Q: What surface of the target does this nanobody cover? Here are the sequences.

Target, a GTP-binding protein from a Clostridiales bacterium: MRILLLGGFLGSGKTSILLQLAKHIISKEGKSGSTTVMIIENEIGDVSVDDKLLISQGLAVRDLFSGCACCTSGGDLLMDIQKIKDEINPKWIIIEATGVAYPRQIKESIEMYFHIPVKILCVADAKRWKRLRRAMSQLIEAQLELADCILLNKVDLVSEEEADAVLADIRTFNENAVLHKTTGILPVDEAVWEAIV

Starting nanobody: QVQLVESGGGSVQAGGSLRLSCAASGYTDGIIFMAWFRQAPGKGDERVAVIIMIDAETNYADSVKGRFTISQDNAKNTVYLQMNSLKPEDTALYYCASQSFDPGKGVITNWGQGTQVTVSS

Predicted structure:
Amino acid sequence: MRILLLGGFLGSGKTSILLQLAKHIISKEGKSGSTTVMIIENEIGDVSVDDKLLISQGLAVRDLFSGCACCTSGGDLLMDIQKIKDEINPKWIIIEATGVAYPRQIKESIEMYFHIPVKILCVADAKRWKRLRRAMSQLIEAQLELADCILLNKVDLVSEEEADAVLADIRTFNENAVLHKTTGILPVDEAVWEAIV
Amino acid sequence: QVQLVESGGGSVQAGGSLRLSCAASGYTDGIIFMAWFRQAPGKGDERVAVIIMIDAETNYADSVKGRFTISQDNAKNTVYLQMNSLKPEDTALYYCASQSFDPGKGVITNWGQGTQVTVSS
Repeated sequence: MRILLLGGFLGSGKTSILLQLAKHIISKEGKSGSTTVMIIENEIGDVSVDDKLLISQGLAVRDLFSGCACCTSGGDLLMDIQKIKDEINPKWIIIEATGVAYPRQIKESIEMYFHIPVKILCVADAKRWKRLRRAMSQLIEAQLELADCILLNKVDLVSEEEADAVLADIRTFNENAVLHKTTGILPVDEAVWEAIV
Repeated sequence: QVQLVESGGGSVQAGGSLRLSCAASGYTDGIIFMAWFRQAPGKGDERVAVIIMIDAETNYADSVKGRFTISQDNAKNTVYLQMNSLKPEDTALYYCASQSFDPGKGVITNWGQGTQVTVSS
């Protein structure tokens, strides 16, 4: 069983990214009549998955108990993961962090208790980047600093120069993440998914 | 201490309108977003609307799109929910939530106690 944490600021486009990733995983690893991907979504977050075709093909979705992801990263999230492992045993669990949660706390809790490596995929918003960096710089750095992959989304809404400046700024606090530009319109390249999984 | 206080609830006939207010007080260290939730009797919570405070970007539940509008008063840390074309299924306890970021404590979530909205046929 593999675990992925989907991070990113509220309104960055995480739902579209999540659905594309789930579709990719199911297309490669799906089996008829079994759950391949379990999504754990947060009531406070901005991800809401209701794709009946993907559900018929091996997607399952569970909501966390009401509260923020930082509060549930202790006992409630770990109990949910344990129950999912015991009852369903999916190939993948994808955990949606709220747009403002610290991915570090969630990752550390899971790795400590399950000894399963957690990969972090984050979605950054090119349109909103300057405002977020100006207003909430420490939060943005905390969200992105441990990501294994960062998708700079909404690059269709800014100039190439602006998008490149955002990528350069991201490199000032995350040297190691694979960076990709994405739009709100076009599908993400399959090679991106192959690099994450 | 941050407090969230809702007001503007009440009873209205179907097709009517109401405007809810949520005022944040007690000195918040940078509110990231504010949101409206509702809980109908015997149902779970639903996030109705959210506004990101720094740029007023909004998102709505599909059940209320085109009927409800969230807005903010930047000077007062107050958000409003304008509810138009109300239906009996909109009957619920409406409450607001906020998230703020403290560099020492991380993300801090606050919840209001709520205001009742009742829509009669």

A: It covers several loops and an adjoining helical surface. The target's loops present nonpolar F9, L10 and I44, along with the stretch from T98 to Y102. Nearby lie its L132, M136, Q138 and L139, and the positively charged R128 and R131. Numbering is sequential along each chain and follows no antibody scheme. All structures and changes in binding here are computed predictions, unconfirmed by measurement.

Q: What happens with I32L and V107T in the binder?

A: Predicted binding is reduced. In the starting design, I32 in CDR1 rests against the target's F9, M136 and L139, and V107 in CDR3 meets target A101. The mutant has no reliable pose, so its contacts are unknown, and either substitution could be responsible.

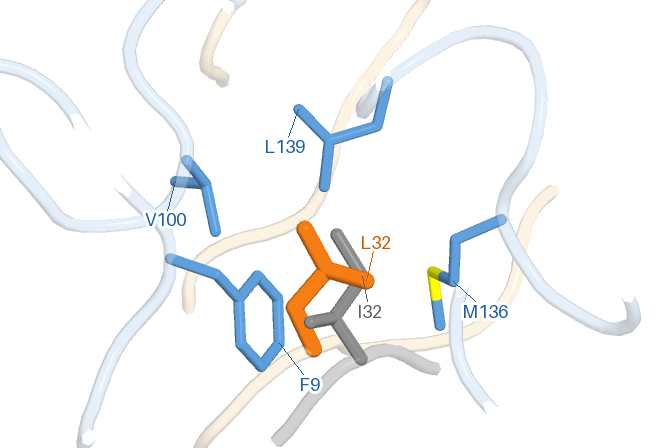
I32L near target F9, V100, M136 and L139, with the old side chain gray, the new one orange and target residues blue. Dashes in these pictures mark polar contacts in a single prediction; a bond that most other predictions lack is treated as absent in the text.

Q: And I32Y with E57Y?

A: This pair is expected to hurt. It puts a bulky ring at the nonpolar contact of I32 and removes the charge that lets E57, in CDR2, form a salt bridge with target R128. Either could matter, but the mutant cannot be placed confidently.

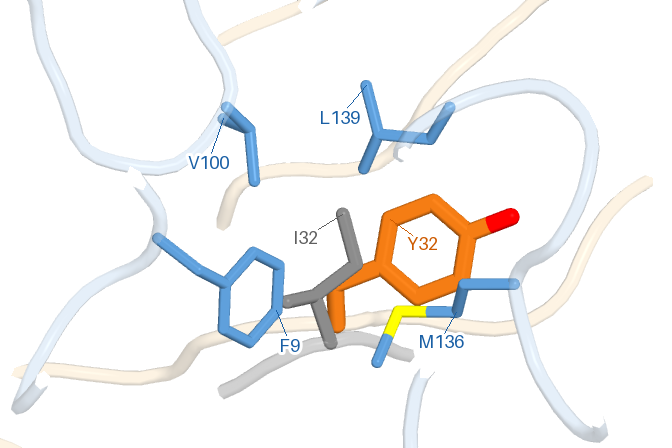
I32Y beside target F9, V100, M136 and L139.

Q: What about D55V with P103H?

A: The predicted effect is negative. D55 in CDR2 forms salt bridges with target R128 and R131, while P103 in CDR3 lies against target Q138. Valine cannot pair with arginine's charge, though an uncertain pose and a paired substitution leave the cause open.

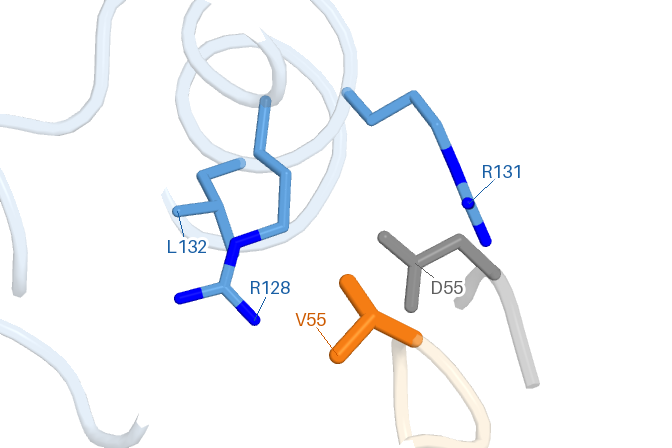
D55V with target R128, R131 and L132.

Q: How does I52L fare?

A: Predicted binding is reduced. I52 in CDR2 sits against target F9 and L10. The new contacts are unresolved, but leucine is equally large and nonpolar, which suggests that isoleucine's branching close to the backbone fits this spot better.

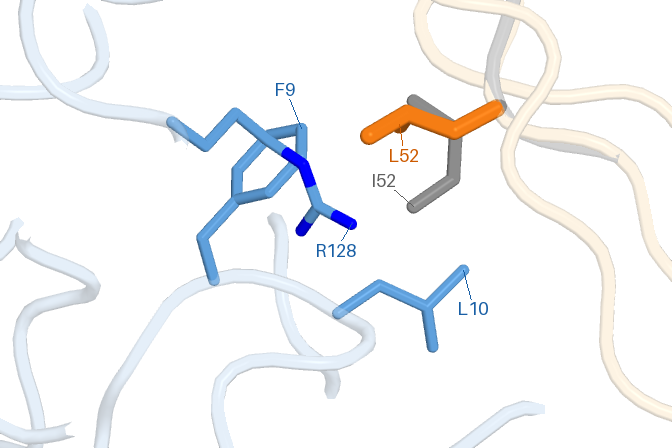
I52L overlaid on the earlier design's pose, near target F9, L10 and R128.

Q: What do F33Y and V107I do together?

A: Predicted binding is essentially unchanged, so the starting design remains the current lead. In CDR1, Y33 keeps phenylalanine's contacts with target L10 and I44 and adds a hydrogen bond to the I44 backbone. Binder I107 reaches beyond target A101 to C70, G99, V100 and L139. The contacts do not explain why these additions bring no gain.

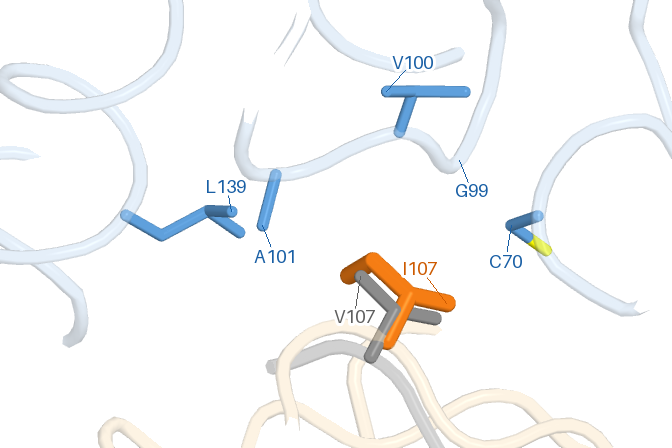
V107I among target C70, G99, V100, A101 and L139.

Q: And D55S on its own?

A: It is expected to hurt. Serine is polar but uncharged, so it cannot replace the salt bridges to target R128 and R131. No dependable pose emerges, but this result and the valine mutant both fit a preference for negative charge here.

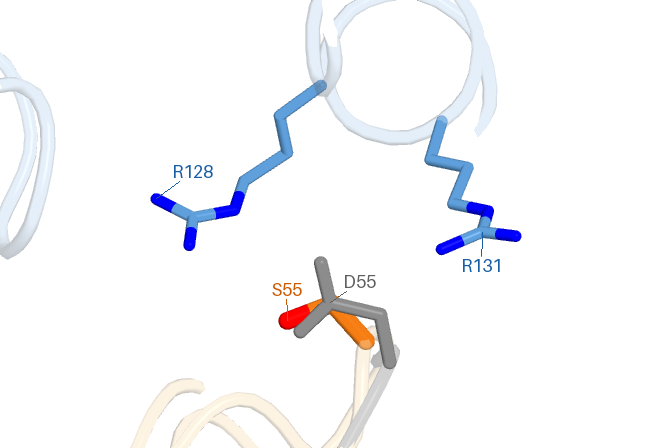
D55S overlaid on the earlier design's pose, beside target R128 and R131.

Q: What does I54Y do?

A: Its predicted effect is negative. I54 in CDR2 leans on target R131 and L132. A rigid aromatic ring may be harder to accommodate there, although where the tyrosine would sit is uncertain.

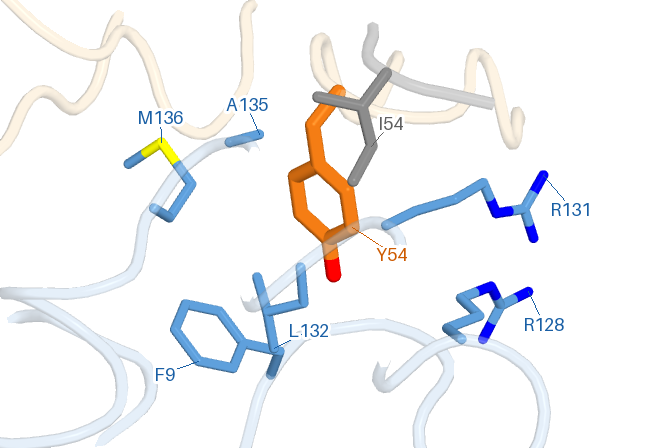
I54Y with target F9, R128, R131, L132, A135 and M136.

Q: What about E57D with S98N?

A: Predicted binding is improved, and this mutant becomes the current lead. D57 keeps the salt bridge to target R128 with a shorter side chain, which might lose less freedom on binding. Position 98 in CDR3 makes no persistent target contact as either serine or asparagine. The contacts cannot tell us which substitution matters.

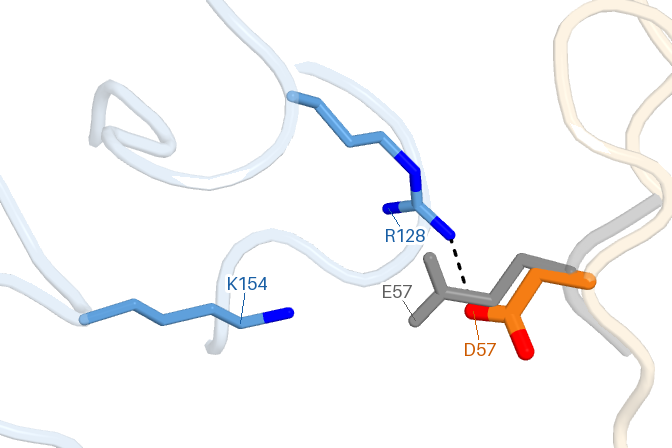
E57D near target R128 and K154.

Q: How does F101I compare with that lead?

A: Predicted binding is sharply reduced. F101 in CDR3 lies against target Q138 and L139. Isoleucine is also nonpolar, so the ring's broad, flat face probably matters, though the mutant gives no trustworthy structure to check.

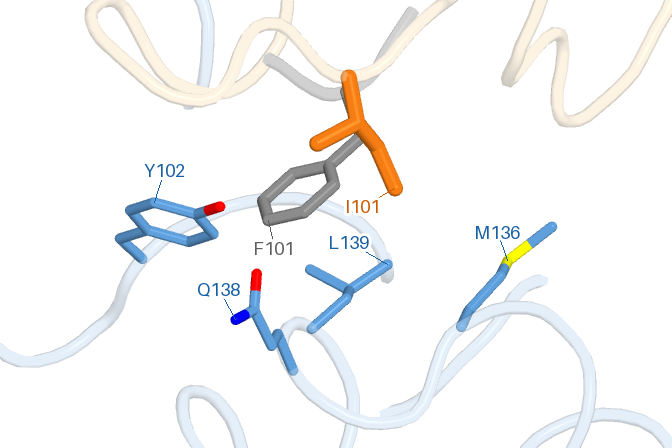
F101I beside target Y102, M136, Q138 and L139.

Q: And G106Q with V107Y?

A: These are expected to hurt badly. In CDR3, G106 only grazes target Y102, and V107 contacts target A101. Losing glycine's flexibility or adding tyrosine's bulk could disturb the loop, but the new arrangement is unresolved.

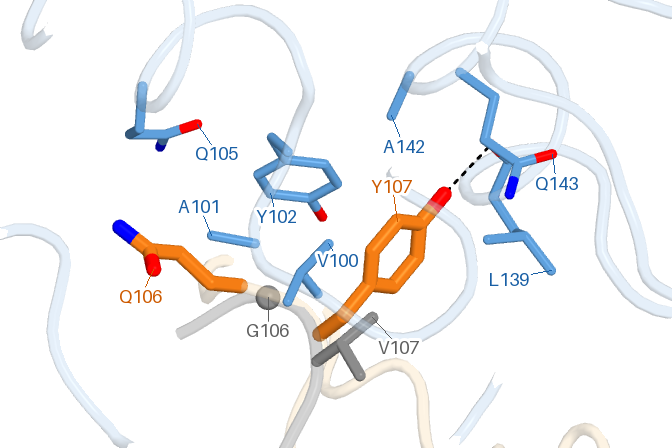
V107Y and G106Q with target V100, A101, Y102, Q105, L139, A142 and Q143.

Q: What happens with F33R and I54K?

A: The predicted effect is negative. In the current lead, F33 covers target L10 and I44, and I54 meets target R128, R131 and L132. The mutant's placement is uncertain, but it plausibly brings one positive charge to a nonpolar patch and another close to arginines that repel it.

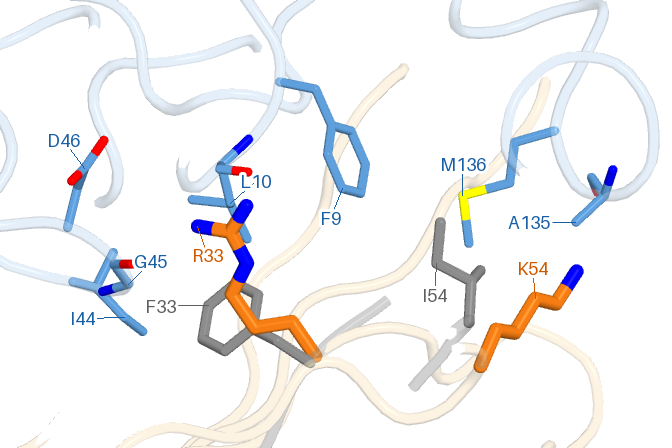
F33R and I54K overlaid on the earlier design's pose, with target F9, L10, I44, G45, D46, A135 and M136.

Q: What about N59I with G106R?

A: Predicted binding is about the same, and neither is kept. Position 59 in CDR2 goes from no lasting contact to brushing target G11, while R106 loses glycine's faint touch on target Y102. Both positions appear peripheral.

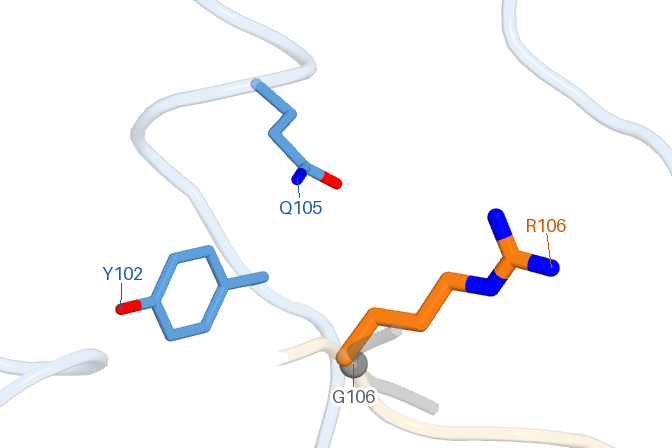
G106R near target Y102 and Q105.

Q: And V107I by itself?

A: It is expected to help, and it joins the current lead. Isoleucine contacts target A101, as valine does. Meanwhile, the binder's framework R47 loses a hydrogen bond to the backbone of target G45, and its W111 loses contact with target I44. The extra carbon may fill space better, but these contacts do not explain the gain. The earlier neutral mutant with V107I differs at positions 33, 57 and 98, so context may matter.

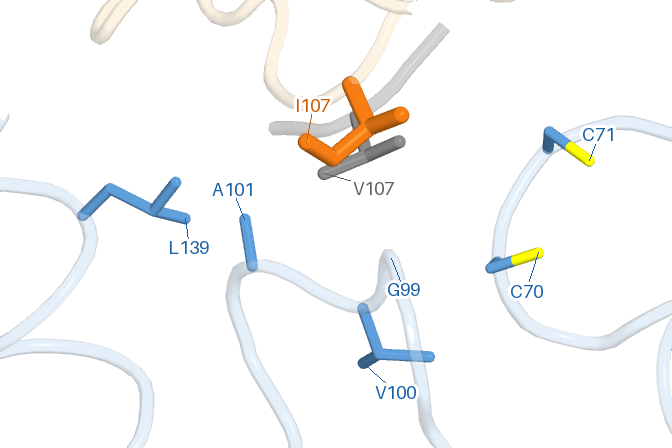
V107I with target C70, C71, G99, V100, A101 and L139.

Q: How do I31L and F33M fare?

A: The predicted effect is positive, and both enter the current lead. In CDR1, L31 just skims target M136, like the isoleucine before it, and M33 retains the contacts with target L10 and I44. Elsewhere in the binder, F101 gains target Y102, W111 regains target I44, and I54 loses a contact with target M136. Flexible methionine may let the interface settle differently, but this pair does not separate its effect from leucine's.

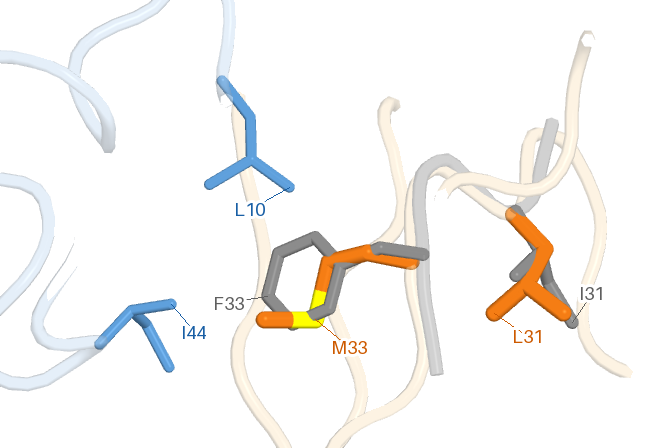
F33M and I31L with target L10 and I44.

Q: What do M33N and I107T do?

A: Predicted binding is greatly reduced. In the current lead, M33 lies on target L10 and I44, while I107 nestles against target G99, V100, A101 and L139. Smaller, polar side chains probably suit these nonpolar surfaces poorly, though the mutant has no reliable pose to show it.

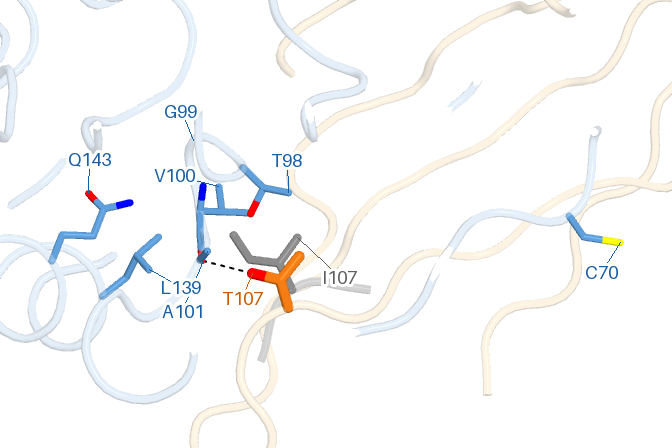
I107T among target C70, T98, G99, V100, A101, L139 and Q143.

Q: And N98S with I107V, both returning to the starting residues?

A: The predicted effect is strongly negative. Binder position 98 still has no stable target contact. V107 only brushes target C70, G99, A101 and L139, replacing isoleucine's closer fit. That agrees with the result for V107I alone, although losing N98 may also contribute.

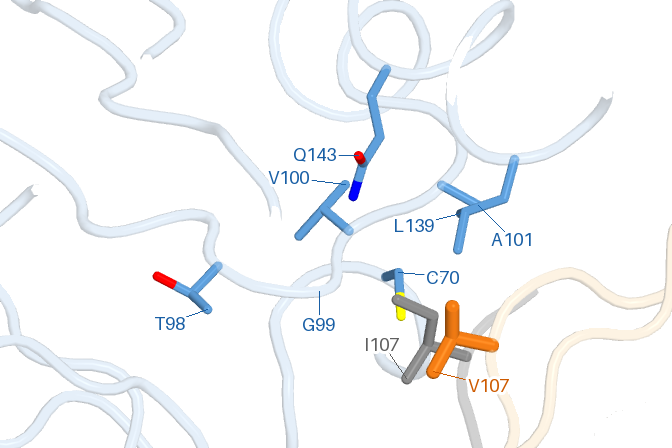
I107V among target C70, T98, G99, V100, A101, L139 and Q143.

Q: What about I54M with D102T?

A: This pair is expected to hurt. M54 keeps the contacts with target R128, R131 and L132 and adds F9. Binder position 102, in CDR3, touches target Y102 only lightly either way. However, binder F101 loses contact with that tyrosine, and a backbone hydrogen bond to it shifts from binder P103 to G104. This rearrangement may outweigh methionine's added reach.

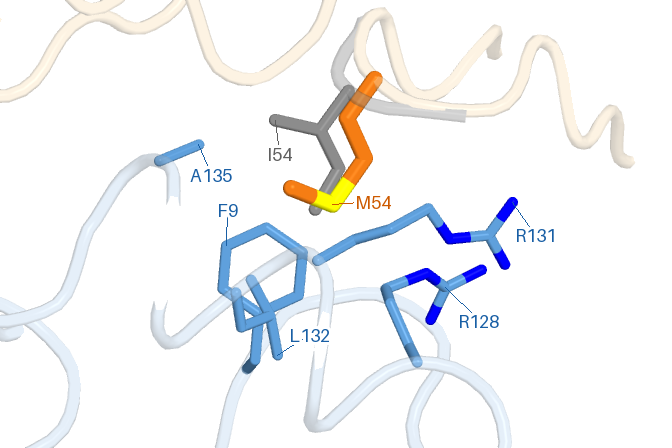
I54M beside target F9, R128, R131, L132 and A135.

Q: And M33F with I54F?

A: Predicted binding is reduced, so the current lead stands. F33 meets target L10 and I44, as methionine does. F54 keeps isoleucine's partners and adds target F9, A135 and M136, while binder V50 gains target L10. The wider contact does not explain the loss, and either substitution could contribute.

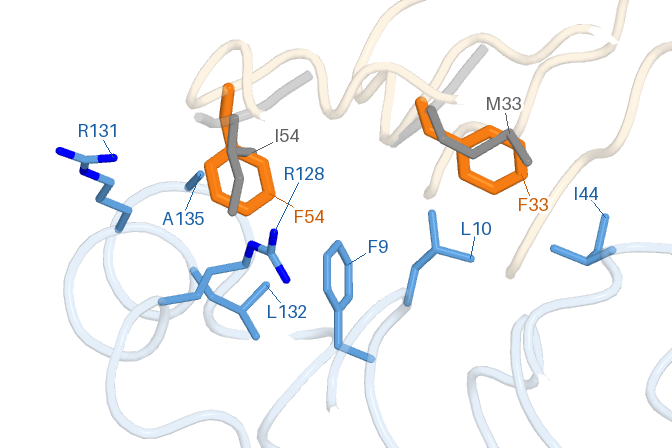
I54F and M33F with target F9, L10, I44, R128, R131, L132 and A135.

Q: Which design is best overall?

A: The one carrying I31L, F33M, E57D, S98N and V107I. Its predicted binding is greatly improved over the start, with moderate confidence in the modelled interface.

Its sequence is: QVQLVESGGGSVQAGGSLRLSCAASGYTDGLIMMAWFRQAPGKGDERVAVIIMIDADTNYADSVKGRFTISQDNAKNTVYLQMNSLKPEDTALYYCANQSFDPGKGIITNWGQGTQVTVSS

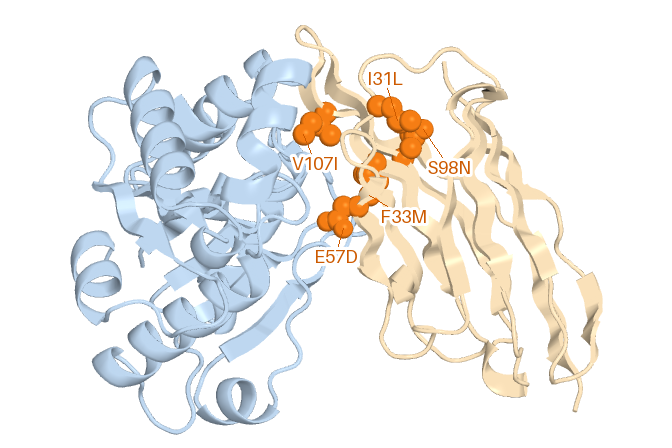
The whole final complex, with the target pale blue, the binder pale orange and side chains that differ from the start as orange spheres.

Q: What does this target want from a binder?

A: The predictions favor nonpolar side chains of particular shapes, with acidic residues facing the target's arginines. Binder I32 covers target F9 and M136, I52 covers F9 and L10, and M33 spans L10 and I44. The binder's F37, Q99 and W111 also gather around target I44, and its R47 hydrogen-bonds to that residue's backbone, though no mutant tests those positions.

In CDR2, the favored arrangement has isoleucine at 54 against target R128, R131 and L132, and aspartates at 55 and 57 forming salt bridges with R128. In CDR3, it has an aromatic F101 against target A101, Y102, Q138 and L139, with the backbone of binder P103 hydrogen-bonded to Y102. Isoleucine at binder position 107 fits against target G99, V100, A101 and L139.

The predictions argue against removing the binder's charge at 55, losing the ring at 101, changing the branching at 52 or placing tyrosine at 54. Less directly, paired substitutions caution against replacing I32, using arginine or asparagine at 33, threonine or tyrosine at 107, or lysine, methionine or phenylalanine at 54. Shape and charge appear to matter more than reach, since touching more of this target does not by itself improve predicted binding.